Edits to a nanobody against a YHS domain protein

The target is the YHS domain-containing (seleno)protein from Aestuariivivens sediminis: MKLVNFLFVLLSIPALCQTLDYNSKKGLAVEGYDVVSYFNNEPKKGLKKFAIHVDNITYLFSSKENLISFRDNPEKYMPQYGGYCAYAVALKGKKVSIDPKTYKIIHDKLYLFYKGWGANTLDLWNEENEEIVLNKGDKNWHIIQFKK

The starting nanobody, numbered sequentially rather than by an antibody scheme: EVQLQASGGGLVQAGGSLRLSCAASGRTSSIKYMAWFRQAPGKEREFVTAISWIDGSTSYTDSVKGRFTISRDNAKNTVYLEMNSLKPEDTAVYYCATTDPSKRFSGPNDLVYAYWGQGTQVTVSS

Predicted structure:
Amino acid sequence: MKLVNFLFVLLSIPALCQTLDYNSKKGLAVEGYDVVSYFNNEPKKGLKKFAIHVDNITYLFSSKENLISFRDNPEKYMPQYGGYCAYAVALKGKKVSIDPKTYKIIHDKLYLFYKGWGANTLDLWNEENEEIVLNKGDKNWHIIQFKK
Amino acid sequence: EVQLQASGGGLVQAGGSLRLSCAASGRTSSIKYMAWFRQAPGKEREFVTAISWIDGSTSYTDSVKGRFTISRDNAKNTVYLEMNSLKPEDTAVYYCATTDPSKRFSGPNDLVYAYWGQGTQVTVSS
Repeated sequence: MKLVNFLFVLLSIPALCQTLDYNSKKGLAVEGYDVVSYFNNEPKKGLKKFAIHVDNITYLFSSKENLISFRDNPEKYMPQYGGYCAYAVALKGKKVSIDPKTYKIIHDKLYLFYKGWGANTLDLWNEENEEIVLNKGDKNWHIIQFKK
Repeated sequence: EVQLQASGGGLVQAGGSLRLSCAASGRTSSIKYMAWFRQAPGKEREFVTAISWIDGSTSYTDSVKGRFTISRDNAKNTVYLEMNSLKPEDTAVYYCATTDPSKRFSGPNDLVYAYWGQGTQVTVSS
């Protein structure tokens, strides 16, 4: 009788919720670059007047049309692997920041890469078999995709 | 599926005060953000203020900071806009709006808001 009530209190602790992790810098996705513009091979900085807040992360767009495109189909335009370096996710299983101008569109999806300190991880990515590293990246992202 | 009803507009002298209400009905449990916009004759609709249902945080356009206060009543699914020190340039139709609950979008751009109330007229005479 008494022990059952005590056990029910312990079992009522809510389950932990897992939140997807997204790379941001000063609250901006992709340092304020318009994620839709990459699909026209001309990445552009967005404007503050064309903004969508997704939770605590701000996406900026360079045009009304691009804002509408993202609004209507955000999954198409959001960078893969949470906007972290695709090379680091695929080959290292790690979340690493990116250079907004170092990117690749693969199978109609946006991938971003680190470039700095004499390293260009898009070049390193291109030295690999792309379908193999995409498969590794997809598997690794599934493991690390949540905030700690 | 959310219906919004804005009320409380009227005619007021410059320096005066008004309180607007926006009552939500329908699928109100899904509301994440509510905002006030306004549109003066011949002008584009502009953001005034918003409040988060998630953490209660607020934002204001610069021209109303310190004069307007947004608040909510958790039990009534209603937001209020307290407007003080009103100026003739505050004359507009005021609209309340909420975002699509299936997306966690917010912000000052009216394109982000999916459900809109009918407006209530505020007129500030000099």

Every structure and every change in binding described here comes from computational prediction, not from measurement.

Round 1 makes S106R in the binder's CDR3, and predicted affinity is much lower. S106 forms a backbone-to-backbone hydrogen bond with target H53, while the arginine variant cannot be placed with confidence. Arginine has the same backbone groups, so its bulk or charge is the likelier problem.

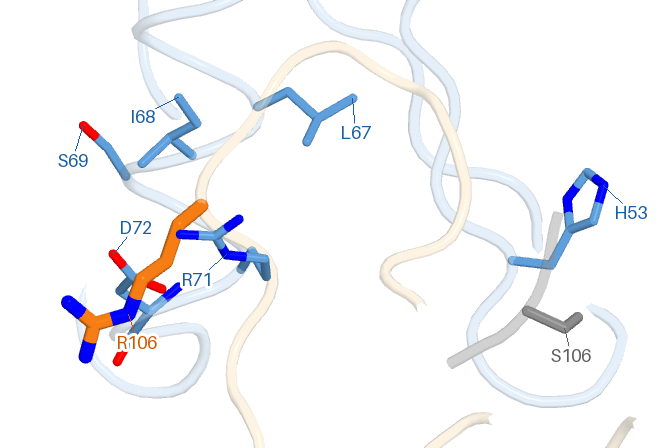
S106R overlaid on the earlier pose near target H53 and R71, with the old side chain gray, the new one orange and target residues blue. Only one of the repeated predictions is pictured each time, with dashes for its possible hydrogen bonds; some don't hold up in repeat predictions, and the text doesn't count them.

Round 2 combines F105M, S106P, G107L and V112T, all in CDR3, and comes out far behind in the prediction. Binder F105 had nestled among target I52, V54, F70, R71 and P74, and V112 against I52; now no reliable pose emerges. Proline lacks an amide hydrogen and could disrupt the pairing with target H53, but no edit is isolated.

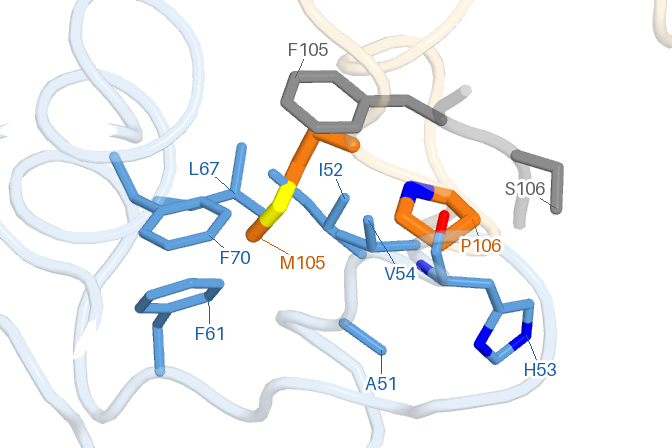
F105M and S106P overlaid on the earlier pose near target I52, H53, V54 and F70.

With K103P and S106T in round 3, predicted affinity is again much lower. Threonine keeps the backbone bond to target H53, but proline loses the hydrogen bond lysine made to target R71's backbone. The unedited binder R104 also gives up its backbone bond, packing and salt bridge with target D55, suggesting that the loop is distorted beyond the edited positions.

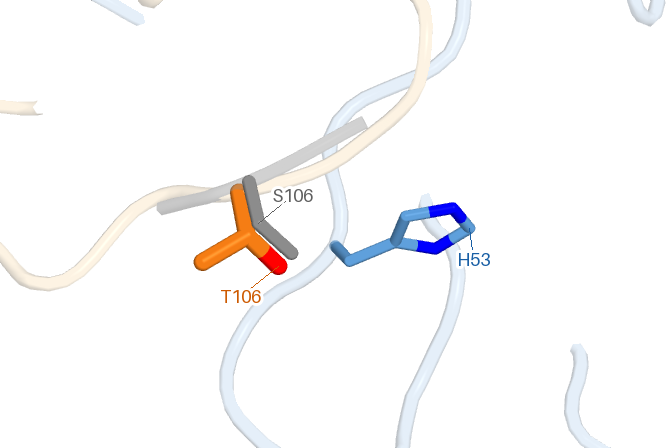
S106T beside target H53.

Round 4 tries R104Y and S106G, leaving predicted affinity about level. The nanobody docks differently, however: its bonds to target D55 and H53 are gone, and Y104 lies against target K92 and K94. This says little about what the original site tolerates, and the starting design remains the running best.

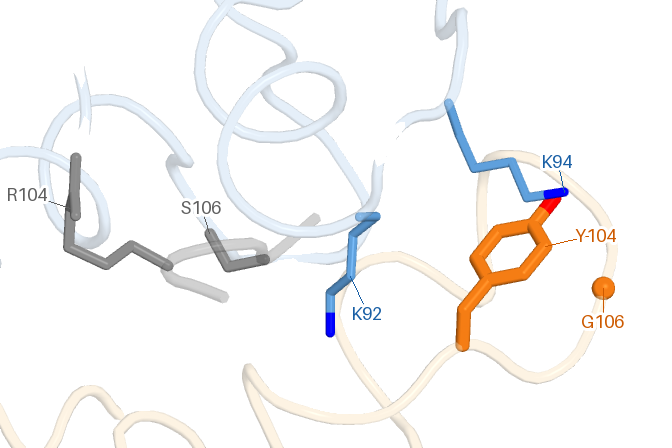
R104Y and S106G near target K92 and K94, with the old binder overlaid on the new pose.

In round 5, F105L comes out ahead in the prediction and becomes the running best. Of the ring's target partners, leucine keeps only I52 and R71. The pose shifts, and binder R104 loses its backbone bond and packing with target D55. These losses do not explain the gain, though evidently a smaller hydrophobic residue can serve here.

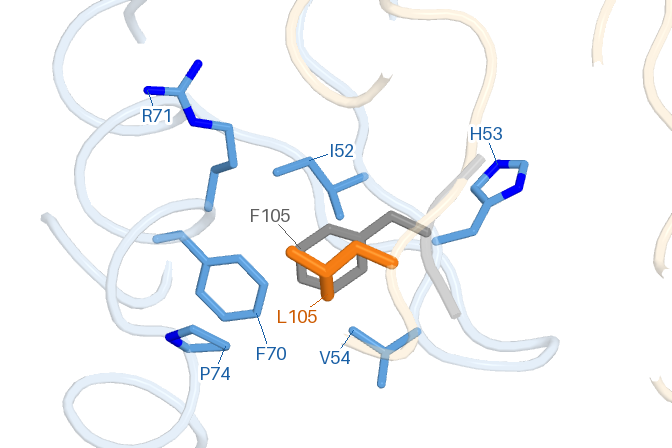
F105L among target I52, V54, F70, R71 and P74.

Round 6 brings K103Y, L105F, D110E and A114N. Predicted affinity is higher, and all four are carried forward. Where lysine bonded to target R71's backbone, Y103 rests against target P74 and E75 and hydrogen-bonds to E75, a natural role for a ring with a hydroxyl. The pose shifts, the restored F105 refills its hydrophobic patch, and binder R104 recovers its hold on target D55. E110, like the aspartate, makes no lasting contact, and N114 only brushes target R71 and D72. Y103 is a plausible contributor, but the credit belongs to the set.

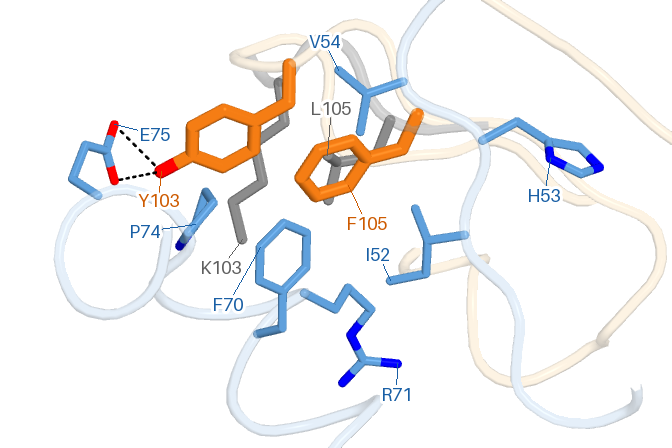
L105F and K103Y near target I52, V54, F70, R71, P74 and E75.

Round 7 moves to CDR1 with S30G and K32Y, which come out ahead in the prediction and join the running best. Neither old residue contacts the target consistently, nor does G30, and Y32 merely grazes target D55. The contacts offer little explanation, and any benefit to loop shape is conjecture.

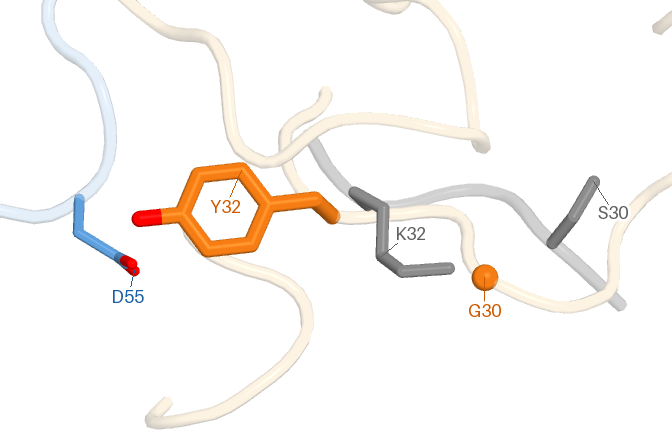
K32Y and S30G, with target D55.

Y113K, in round 8, makes predicted affinity much lower. This CDR3 tyrosine only skims target R71, yet without it the complex has no dependable pose. The ring may support the loop's own fold, or lysine may sit poorly near the positive R71.

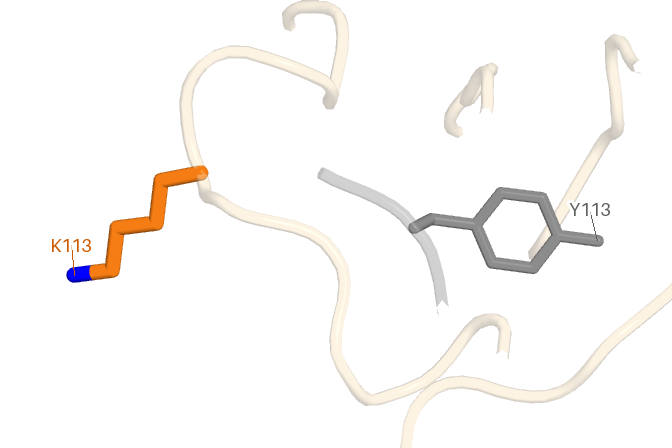
Y113K overlaid on the earlier pose, with no target residue close enough to draw.

Round 9's N109D comes out behind in the prediction. The binder's asparagine hydrogen-bonds to the backbone of target K49, whereas aspartate hardly reaches that residue. An amide can donate to a backbone carbonyl and a carboxylate cannot, which probably matters here. Binder V112 also leaves target I52, while N114 settles against target R71.

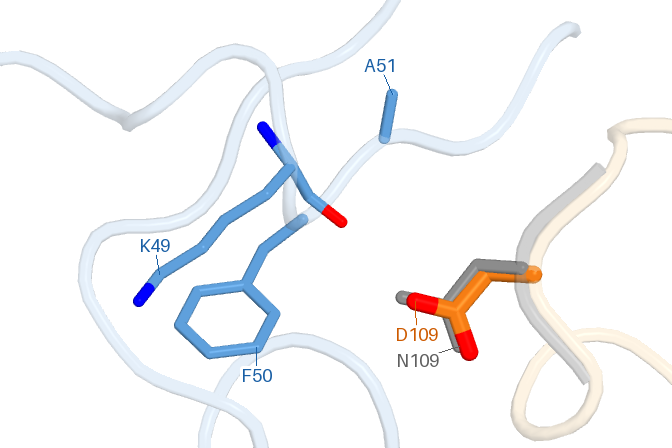
N109D beside target K49, F50 and A51.

Predicted affinity is much lower for round 10's F105M and S106V. The pose shifts, and neither new residue keeps a stable contact, so the hydrophobic packing and the bond to target H53 disappear together. Binder R104's backbone bond and packing with target D55 go too, suggesting that this stretch of CDR3 holds as a unit.

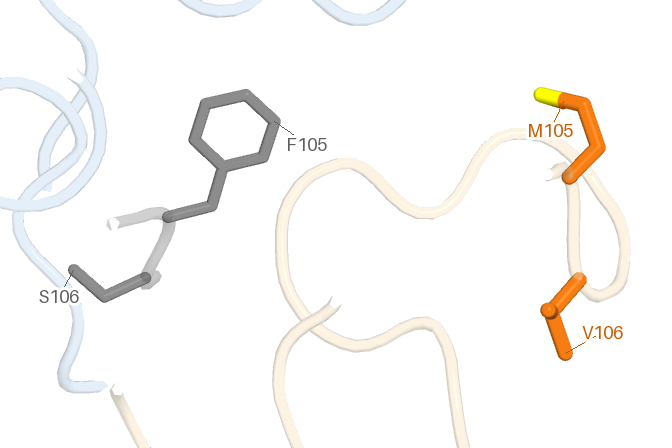
F105M and S106V, with the old binder overlaid on the new pose and no target residue close enough to draw.

Round 11 introduces Y32R, Y103M, P108V and V112A, and finishes far behind in the prediction, with no trustworthy pose. Methionine cannot reproduce Y103's hydroxyl bond to target E75, and alanine has less reach toward target I52. Binder Y32 and P108 had only glancing contacts, with target D55 and H53 respectively. Any of these edits could be responsible.

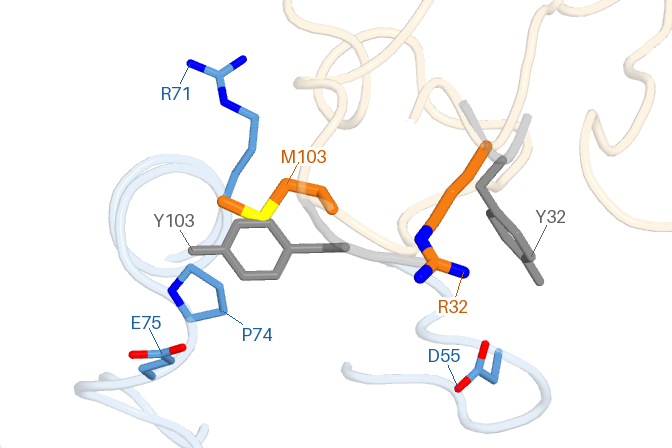
Y103M and Y32R near target D55, R71, P74 and E75.

R104E and Y113N, in round 12, give much lower predicted affinity and leave the pose uncertain. Glutamate replaces the salt-bridge partner of target D55 with a like charge, which should repel it. But removing the Y113 ring, this time for a neutral residue, may also be enough, as round 8 suggests.

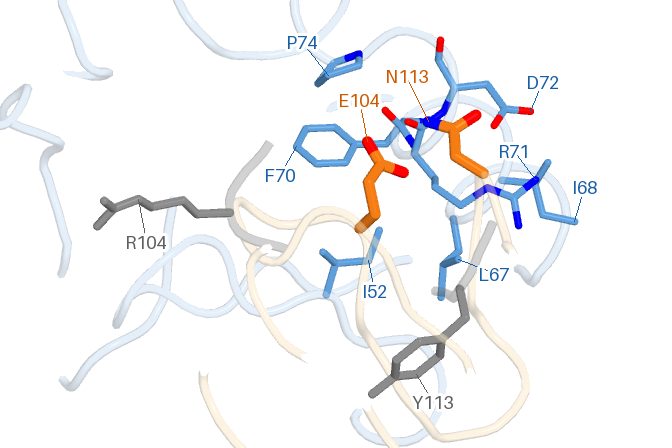
R104E and Y113N overlaid on the earlier pose near target I52, F70, R71 and P74.

Round 13 pairs G107L with P108S and lands far behind in the prediction. Both original residues contact target H53 only lightly, yet the variant finds no convincing placement. Glycine permits unusual backbone angles and proline restricts them, so the pair probably shapes a turn in CDR3.

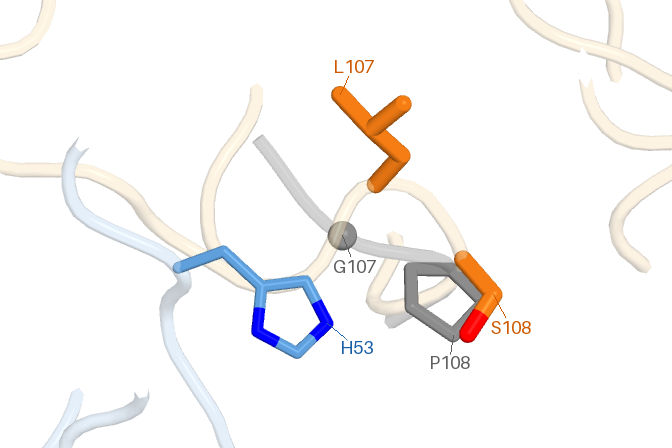
G107L and P108S overlaid on the earlier pose beside target H53.

For round 14's Y32V, Y103F, S106R and V112A, predicted affinity is much lower, again without a settled pose. Phenylalanine lacks the hydroxyl that bonds to target E75, and the smaller residues at 32 and 112 offer less surface to target D55 and I52. Since S106R was very costly alone, little can be concluded about the others.

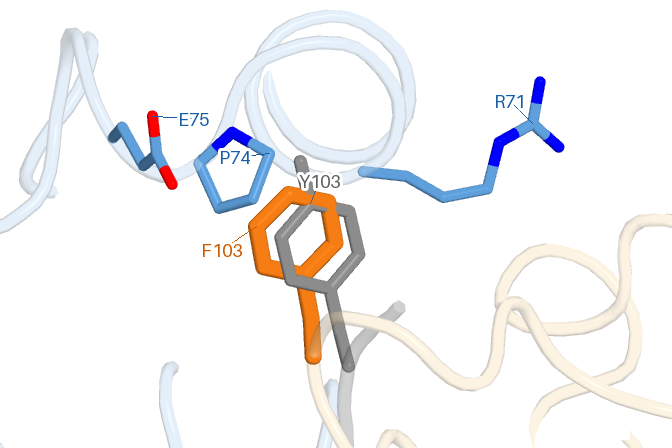
Y103F near target R71, P74 and E75.

Round 15, with Y32H and G107Y, comes out far behind in the prediction. The old residues made only light contact with target D55 and H53, and the new pose is unreliable. Every replacement of G107 has been bulky and part of a large loss, consistent with a tight turn, although none was tested alone.

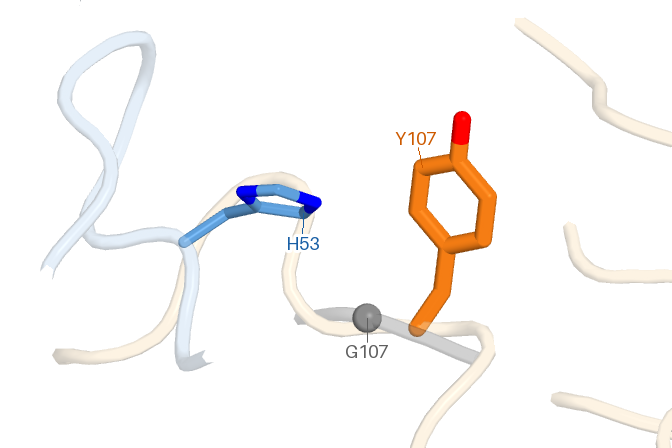
G107Y overlaid on the earlier pose beside target H53.

Round 16 makes Y32W, F105L, S106G and Y113I, and predicted affinity is lower. The nanobody adopts another pose, in which its W32 takes over much of F105's patch, contacting target V54, F70, R71 and P74 and bonding to R71's backbone. L105 moves to target K64 and L67, G106 pairs with target K49 instead of H53, and I113 loses touch with the target. The patch again attracts an aromatic ring, even from another loop.

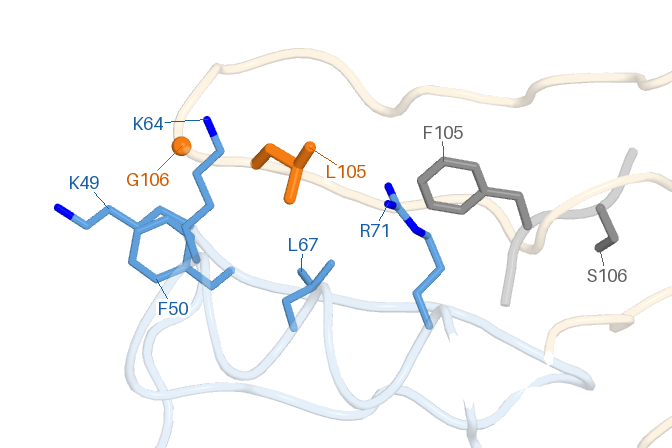
F105L and S106G near target K49, K64, L67 and R71, with the old binder overlaid on the new pose.

L111E, in round 17, comes out behind in the prediction. Like leucine, glutamate lies against target K64 and bonds through its backbone to target R71. It adds a salt bridge to K64 and packing with target I68, and binder N114 closes on R71. The extra contacts do not account for the loss; perhaps stripping water from a carboxylate beside I68 costs more than the salt bridge returns.

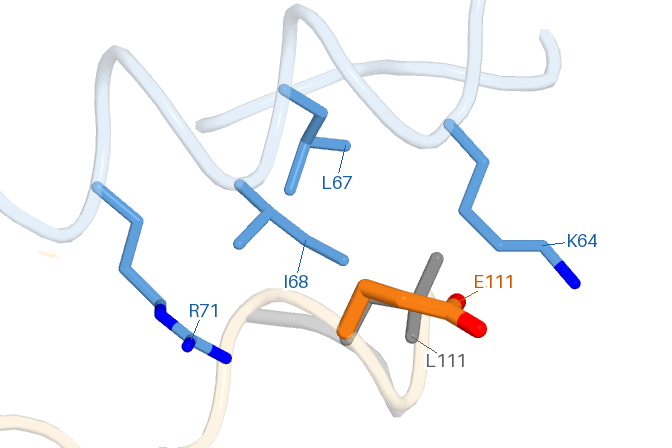
L111E among target K64, L67, I68 and R71.

In round 18, F105I and S106T leave predicted affinity much lower. Isoleucine retains only target I52 and R71, while threonine keeps the H53 backbone bond and adds packing there. Binder N109 and L111 gain contact with target L67 and I68, but R104 loses its backbone bond and packing with D55, and V112 leaves I52. Leucine made similar contacts at 105 in round 5 and gained, so branching next to the backbone, shared by both new residues, is the more plausible culprit.

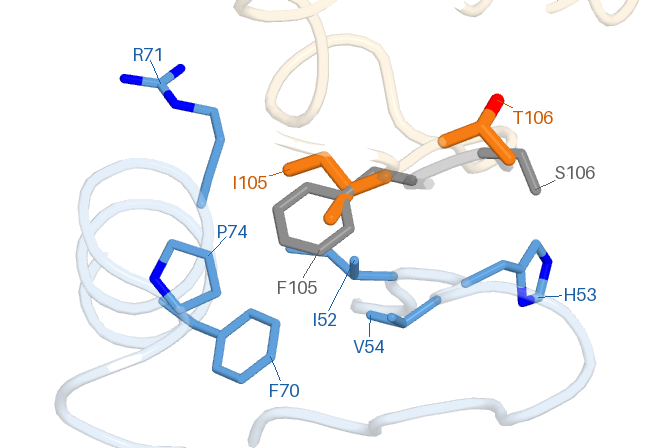
F105I and S106T among target I52, H53, V54, F70, R71 and P74.

The overall best is the round 7 design, carrying S30G, K32Y, K103Y, D110E and A114N. It is far ahead of the start in predicted affinity and has a confidently modelled interface.

Its sequence is: EVQLQASGGGLVQAGGSLRLSCAASGRTSGIYYMAWFRQAPGKEREFVTAISWIDGSTSYTDSVKGRFTISRDNAKNTVYLEMNSLKPEDTAVYYCATTDPSYRFSGPNELVYNYWGQGTQVTVSS

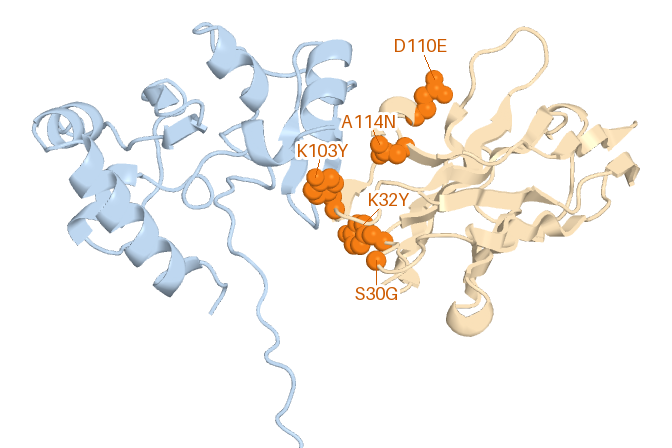
The whole final complex, with the target pale blue, the binder pale orange and side chains that differ from the start as orange spheres.

The predictions favor a CDR3 that runs along the target's H53 strand and covers the neighbouring helix. At its centre, binder position 105 wants a hydrophobic side chain for the target's I52, V54, F70, R71 and P74 patch: phenylalanine fills it, though leucine did well in the starting background. Around it, the favored binder residues are tyrosine at 103 for target P74 and E75, arginine at 104 for D55, a small unbranched serine at 106 for backbone pairing with H53, and a hydrogen-bond donor at 109 for K49's backbone. Nonpolar L111 and V112 complete the interface against target K64 and I52.

The predictions also favor keeping binder G107, P108 and Y113 despite their slight contacts, and retaining G30 and Y32 as a pair. They disfavor acidic residues at 109 and 111, lysine at 113, and arginine at 106. Proline or branched residues at 106 and bulk at 107 look risky too, though that evidence comes only from combined edits.